The target is a bacterial toxin of the BrnT family. Its binding site is a face of β-sheet, bordered by a short helix and loops, that mixes hydrophobic and charged side chains.

Target sequence: MANAVFADSAFTHGYREEDFYELLAGRYLKDRSRRGFEAVYELLGRNFAGDYLHIVYRVLPDARVRVFHMARMTDTQKRLYQKRLQR

Starting design, a 94-residue helical minibinder: MTTLELMRRALEESRRLSAEELERVARELIERGRRDPSLSPEARRFLDRLESFVRSSAPAGPDWSEEFRRDSKRDHIEEAYLMVRAKEERARRR

The two are predicted to dock like this:
Amino acid sequence: MANAVFADSAFTHGYREEDFYELLAGRYLKDRSRRGFEAVYELLGRNFAGDYLHIVYRVLPDARVRVFHMARMTDTQKRLYQKRLQR
Amino acid sequence: MTTLELMRRALEESRRLSAEELERVARELIERGRRDPSLSPEARRFLDRLESFVRSSAPAGPDWSEEFRRDSKRDHIEEAYLMVRAKEERARRR
């Protein structure tokens, strides 16, 4: 379990810290953005309520995780998730 | 208006701003910070890191929502503000 900090923006779309950990406890896709100067990771997964979530975090210099976005997947993201995990 | 006050205003208004508007704000803050002699060298160097993010975060592909693009830009402005504030606080204590 990574030590995580949450930016205010992580909470503005109707999700909470527990949704992050619920997503991590299940099956999810993880992708790394290589276009920025900081490591950014995008998660596609589901919380325990079954919502399809897009959660994004960066890795800080001290290796902590800063979550700055938690929201429903776009339609494109949901199609990718379902195709890759065959749900 | 100081660089710190401009950053604080940007954070207060950030829920209303689009990703493009936040990008403009970030560029303006970077330019102002570069010319602000009252900022510590560490604070100015941090603003250069913000410029690198802004430059490298070209418009995302179709799977990047407007909310995500806005959150990413806001997160960087917030981090910059907190870092600059902390460094200026230390400088005042000397």

The binder initially meets this site mainly through its fourth helix. Binder F68 rests against target H54, V56, F68 and H69, and binder D71 hydrogen-bonds to target H13 and H69. Binder D75 forms salt bridges with target R58 and R66, and binder E78 also pairs with that R66.

All structures and binding outcomes here are computed, and none has been measured. Each variant is compared with its parent, the best design so far, which is replaced only when a variant improves on it.

## Variant 1: S52M/S56Y/W64K

Bearing S52M/S56Y/W64K, the binder is predicted to bind less strongly. In the parent, binder S56 hydrogen-bonds to the backbone of target R35, binder W64 grazes target E42, and binder S52 has no lasting contact. The variant cannot be placed reliably on the target, and the three effects cannot be separated.

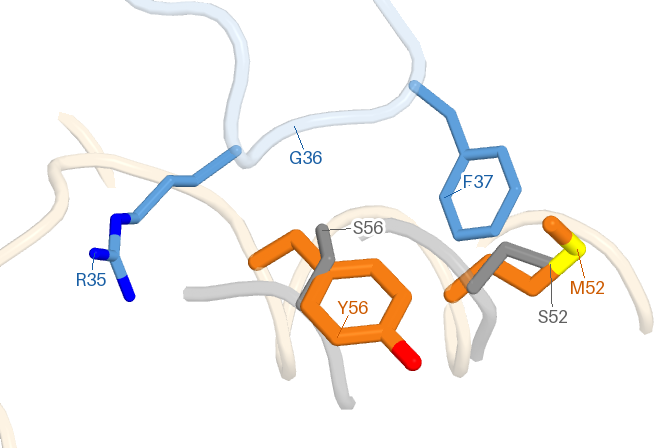
S56Y and S52M on the parent's pose near target R35, G36 and F37, with old side chains gray, new ones orange and target residues blue. Throughout, dashed lines are the polar contacts of just the one model drawn; a bond that most other predictions lack is treated as absent in the text.

## Variant 2: F68V/H76P

What F68V/H76P does is reduce predicted binding. Valine shrinks the side chain lying against target H54, V56, F68 and H69, and no dependable complex emerges. Binder H76 has no steady partner, but proline lacks a backbone amide hydrogen and may distort the fourth helix.

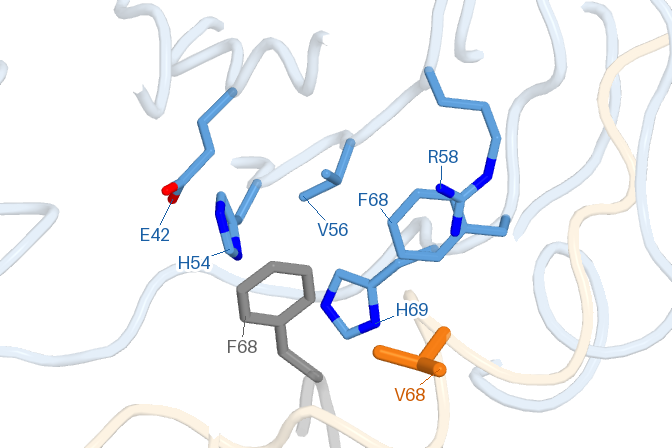
F68V on the parent's pose, beside target H54, V56, F68 and H69.

## Variant 3: G61K/F68V/E79M

G61K/F68V/E79M merits attention because it greatly improves predicted binding. The binder's new loop lysine forms salt bridges with target D31 and E42. Methionine replaces a glutamate that lay near the like-charged target E38, and packs against target L60 and R66. Valine retains only the contact with target H69, while the binder shifts and settles its W64 against target V40 and E42.

Better charge matching plausibly contributes, although no substitution is isolated. Valine's presence here also points to proline as the likelier problem in variant 2. This variant becomes the parent.

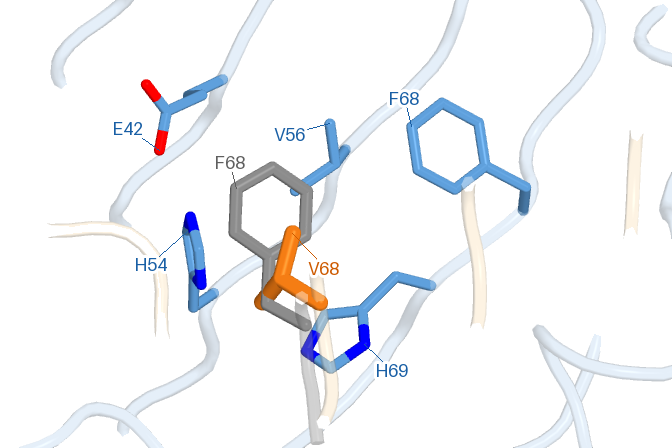
F68V among target E42, H54, V56, F68 and H69.

## Variant 4: D71E/D75A/E78R

Calculations indicate that D71E/D75A/E78R strongly disfavors complex formation. It lengthens the acid bonded to target H13 and H69, removes the acid bridging target R58 and R66, and reverses the charge of another partner of R66. No reliable pose remains, probably because this polar network is disrupted.

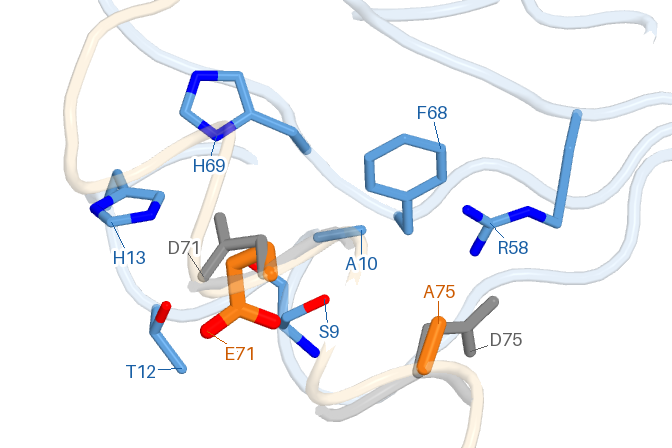
D75A and D71E on the parent's pose, near target H13, R58 and H69.

## Variant 5: W64V/S72Y

Predicted affinity after W64V/S72Y stands far below the parent's. Binder W64 covers target V40 and V56 and hydrogen-bonds to target E42, while binder S72 sits against target R58 and F68. The new arrangement is uncertain, but valine lacks the indole's breadth and hydrogen-bond donor, and tyrosine may crowd the serine's space.

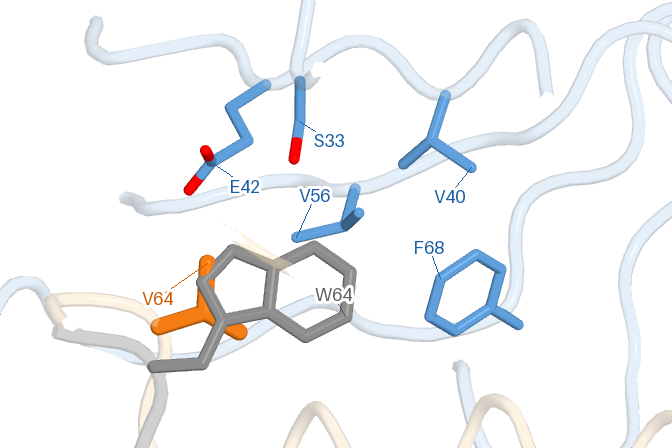
W64V on the parent's pose, beside target V40, E42 and V56.

## Variant 6: D75E/E78K

In the modelled complex, D75E/E78K is a sharply affinity-reducing change. Both parental acids pair with target R66, and binder E78 also hydrogen-bonds to the backbone of target D8. The variant has no well-defined pose. Lysine might suit the charge of D8, but would probably repel the arginine.

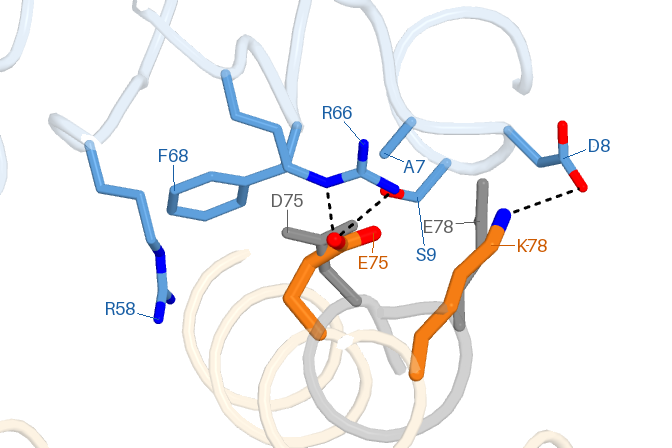
D75E and E78K near target D8, R58 and R66.

## Variant 7: K61R/L82M

With K61R/L82M, the binder is expected to bind less strongly. Arginine keeps the salt bridges to target D31 and E42 but loses lysine's packing against E42, and methionine gives up leucine's slight contact with target R66. Either loss may matter, so conserving charge does not appear to be enough.

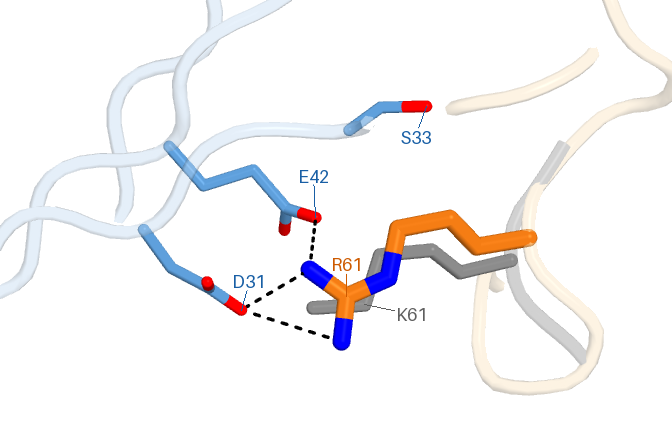
K61R beside target D31, S33 and E42.

## Variant 8: D75E/L82Y

The effect of D75E/L82Y is to cut predicted binding steeply. Binder D75 bridges target R58 and R66, whereas binder L82 only brushes the latter. The longer acid or the bulkier ring could disturb this region, but without a trustworthy pose the cause stays open.

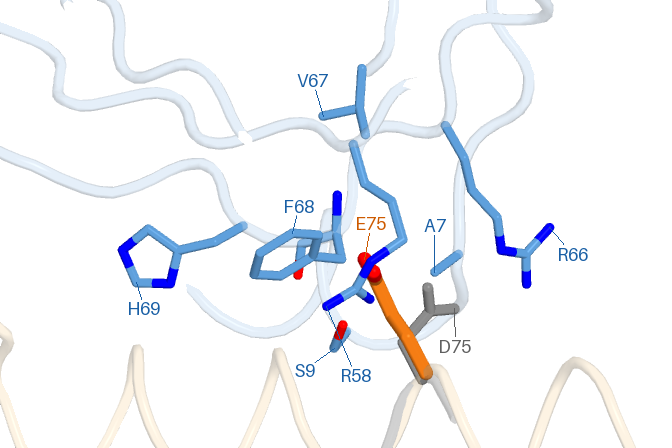
D75E on the parent's pose, near target R58, R66 and F68.

## Variant 9: S56Y/S57D/L82Y

S56Y/S57D/L82Y merits attention because it severely impairs predicted binding. Binder S57 hydrogen-bonds to target E38, which an aspartate would probably repel. The tyrosines replace residues that lightly touch target F37 and R66. Each also occurs in an earlier weakened variant, and with no settled complex, neither can be excluded.

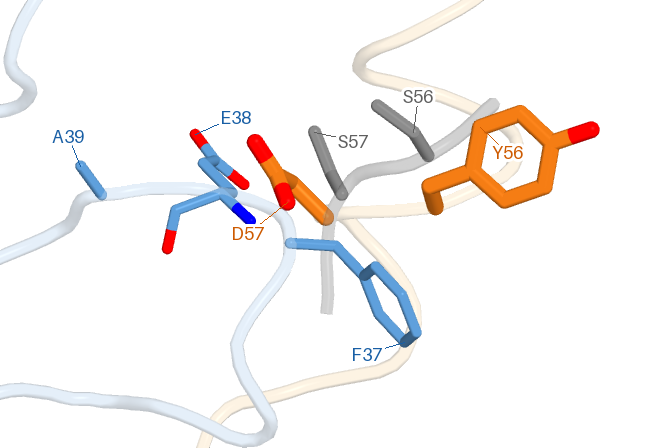
S57D and S56Y on the parent's pose, beside target F37, E38 and A39.

## Variant 10: A58N/R74I

By calculation, A58N/R74I disfavors complex formation. Isoleucine removes the salt bridge from binder R74 to target D8, and asparagine loses alanine's glancing contacts with target R35 and E38. Binder D63 also comes close to the like-charged target E42. Poorer electrostatics is a reasonable explanation.

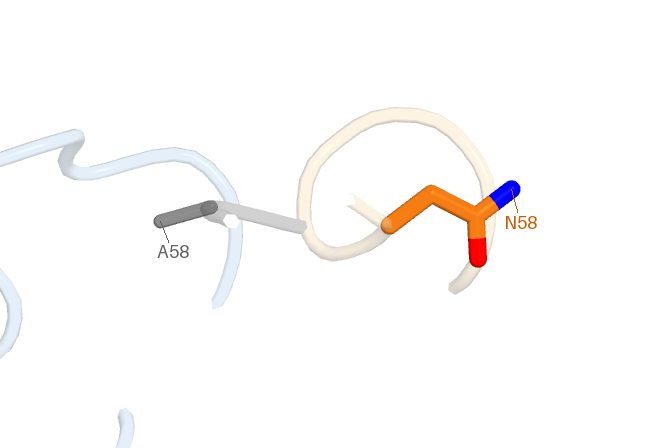
A58N with the parent laid onto the variant's pose, and no target residue near enough to draw.

## Variant 11: K61I/D75E

Computed affinity after K61I/D75E stands about level with the parent's. Isoleucine trades lysine's salt bridges for packing against target D31, E42, L44 and Q77 and a backbone hydrogen bond to E42. The binder shifts, and its E75 still bridges target R58 and R66. Glutamate can therefore be accommodated here, perhaps because new packing offsets the losses. The parent is retained.

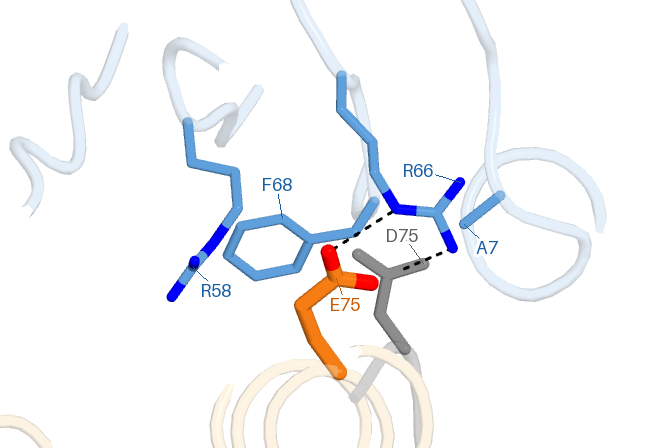
D75E among target A7, R58, R66 and F68.

## Variant 12: H76D/M79L

For the modelled complex, H76D/M79L is an affinity-enhancing change. Aspartate turns histidine's hydrogen bond with target R58 into a salt bridge, although binder S72 loses its own bond to that arginine. Leucine preserves the packing against target L60 and R66. The added charge pair is the likelier cause, but leucine may contribute, and both are carried forward.

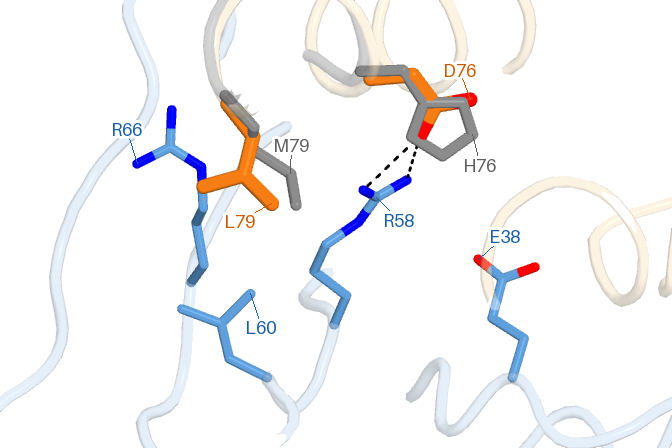
M79L and H76D near target R58, L60 and R66.

## Variant 13: D71M/S72N

Carrying D71M/S72N, the binder is predicted to bind far less strongly. Methionine cannot reproduce the hydrogen bonds from binder D71 to target H13 and H69, and asparagine adds bulk against target F68. Either may explain why no convincing pose is found.

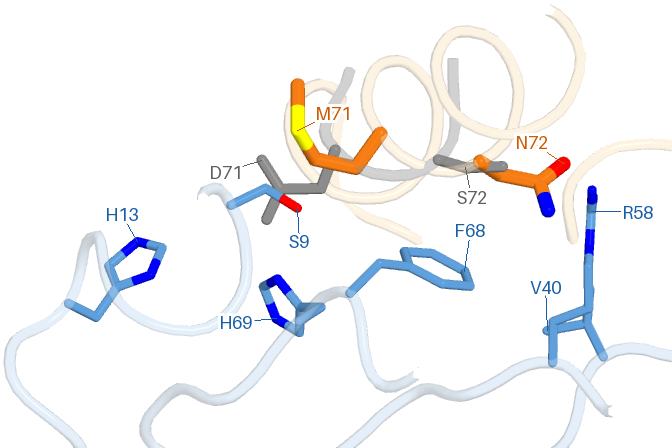
D71M and S72N near target H13, F68 and H69.

## Variant 14: P59R/E78D

What P59R/E78D does is lower predicted binding substantially. The shorter acid still pairs with target R66 but no longer reaches the backbone of target D8, and the bridge from binder R74 to D8 also disappears. Arginine loses proline's light touch on target R35. Reach may thus matter alongside charge at binder position 78.

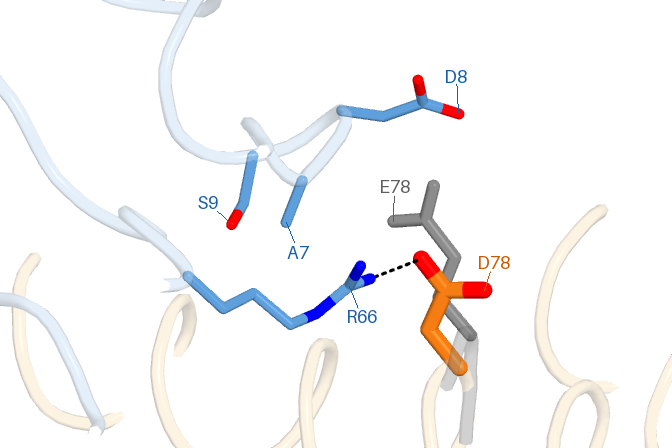
E78D beside target A7, D8, S9 and R66.

## Variant 15: S52R/F53A

S52R/F53A merits attention because it improves predicted binding. Neither serine nor arginine at binder position 52 contacts the target steadily. Alanine gives up phenylalanine's packing against target P61 and merely grazes target F37, while binder K61 gains contact with target S33. These contacts do not readily explain the gain. Both substitutions enter the parent.

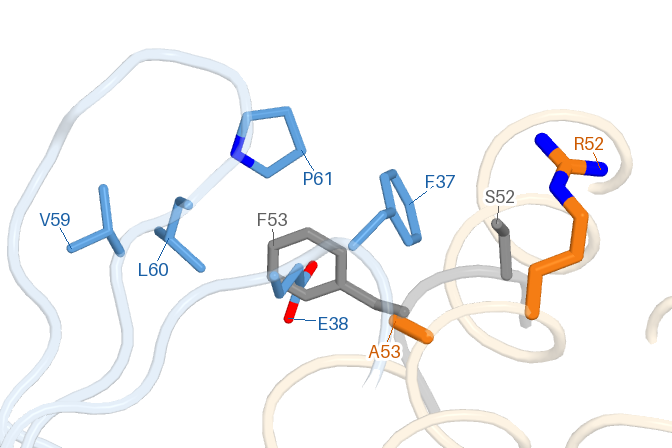
F53A and S52R with target F37, E38, L60 and P61.

## Variant 16: P59I/D75E

Calculations indicate that P59I/D75E strongly disfavors association. Glutamate keeps the bridges to target R58 and R66, but isoleucine loses proline's packing against target R35. The binder shifts, separating its W64 from target V40 and breaking the hydrogen bond from its E67 to target H13. New contacts with target R34 and F37 apparently do not compensate.

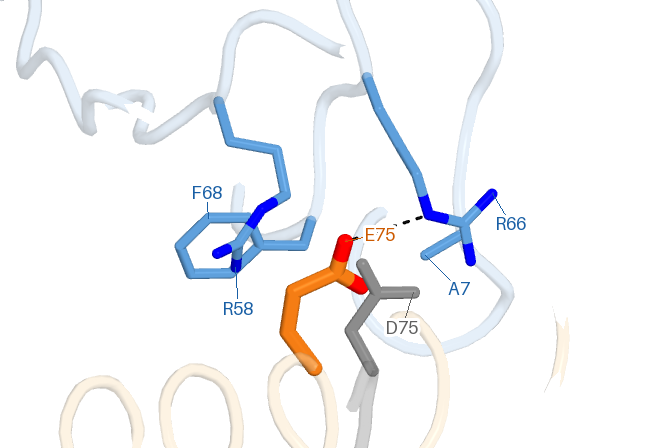
D75E beside target A7, R58, R66 and F68.

## Variant 17: S57G/E78D

Expected affinity after S57G/E78D stands far below the parent's. Binder S57 only skims target R35 and G36, but glycine may loosen the third helix. Aspartate may again fall short of the backbone of target D8, although the pose is too uncertain to confirm this.

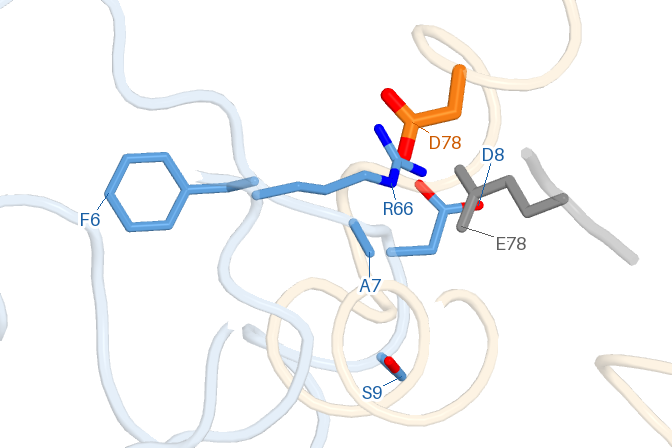
E78D on the parent's pose, near target A7, D8 and R66.

## Variant 18: S72Q/D76Y

S72Q/D76Y is modelled as a strongly affinity-reducing change. Tyrosine removes the charge paired with target R58, and glutamine enlarges a small residue lying against target F68. No reliable complex results, consistent with lost attraction, crowding or both.

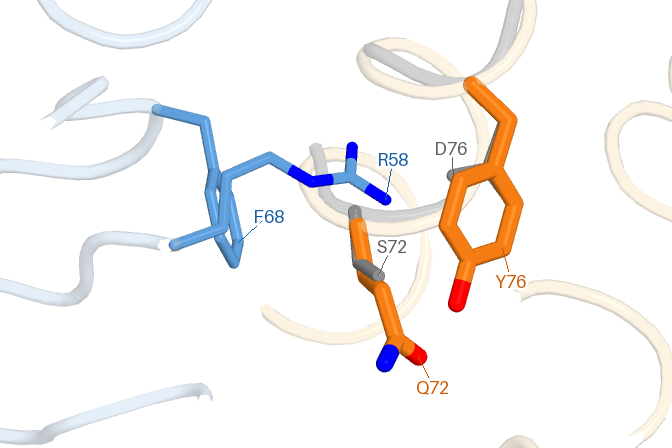
S72Q and D76Y on the parent's pose, beside target R58 and F68.

## Variant 19: A53T/E67V/S72T

Bearing A53T/E67V/S72T, the binder is predicted to bind much less strongly. Valine packs against target S9 and F68 but cannot keep glutamate's hydrogen bond to target H13. Binder T72 loses serine's packing on target F68, and binder T53 has no steady partner. The pose shifts and the bridge from binder R74 to target D8 breaks, suggesting a disturbance beyond the substituted sites.

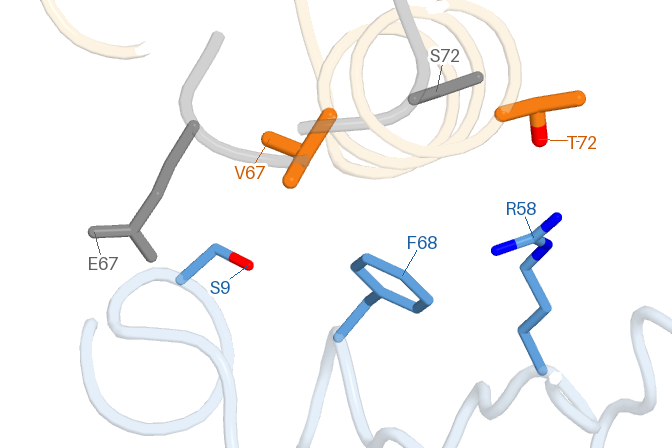
E67V and S72T near target S9, R58 and F68, with the parent laid onto the variant's pose.

## The resulting design

The best design overall is variant 15, which differs from the start by S52R/F53A/G61K/F68V/H76D/E79L. It is predicted to bind far better than the start, through a confidently modelled interface.

Final sequence: MTTLELMRRALEESRRLSAEELERVARELIERGRRDPSLSPEARRFLDRLERAVRSSAPAKPDWSEEVRRDSKRDDIELAYLMVRAKEERARRR

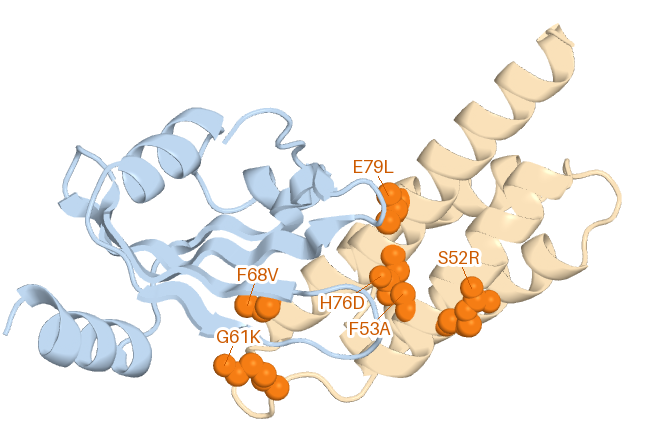
The final complex, with the target pale blue, the binder pale orange and side chains that differ from the start as orange spheres.

The predictions favor an intact fourth helix with an acidic face. Binder E67 and D71 engage target H13 and H69, while binder D75, D76 and E78 surround target R58 and R66. Glutamate is preferred at binder position 78, where it reaches the backbone of target D8. Aspartate is the safer choice at 75, although glutamate is tolerated in one setting.

Around this core, they favor positive side chains facing the target's acids: binder K61 at target D31 and E42, and binder R74 at target D8. Nonpolar packing comes from binder W64 over target V40 and V56, binder L79 against target L60 and R66, and binder P59 against target R35. Valine suffices at binder position 68.

The predictions argue against proline within the fourth helix, anything larger than serine at binder position 72, replacing the tryptophan, and removing or reversing the core's negative charges. Because substitutions always come in combination, each of these preferences remains an inference.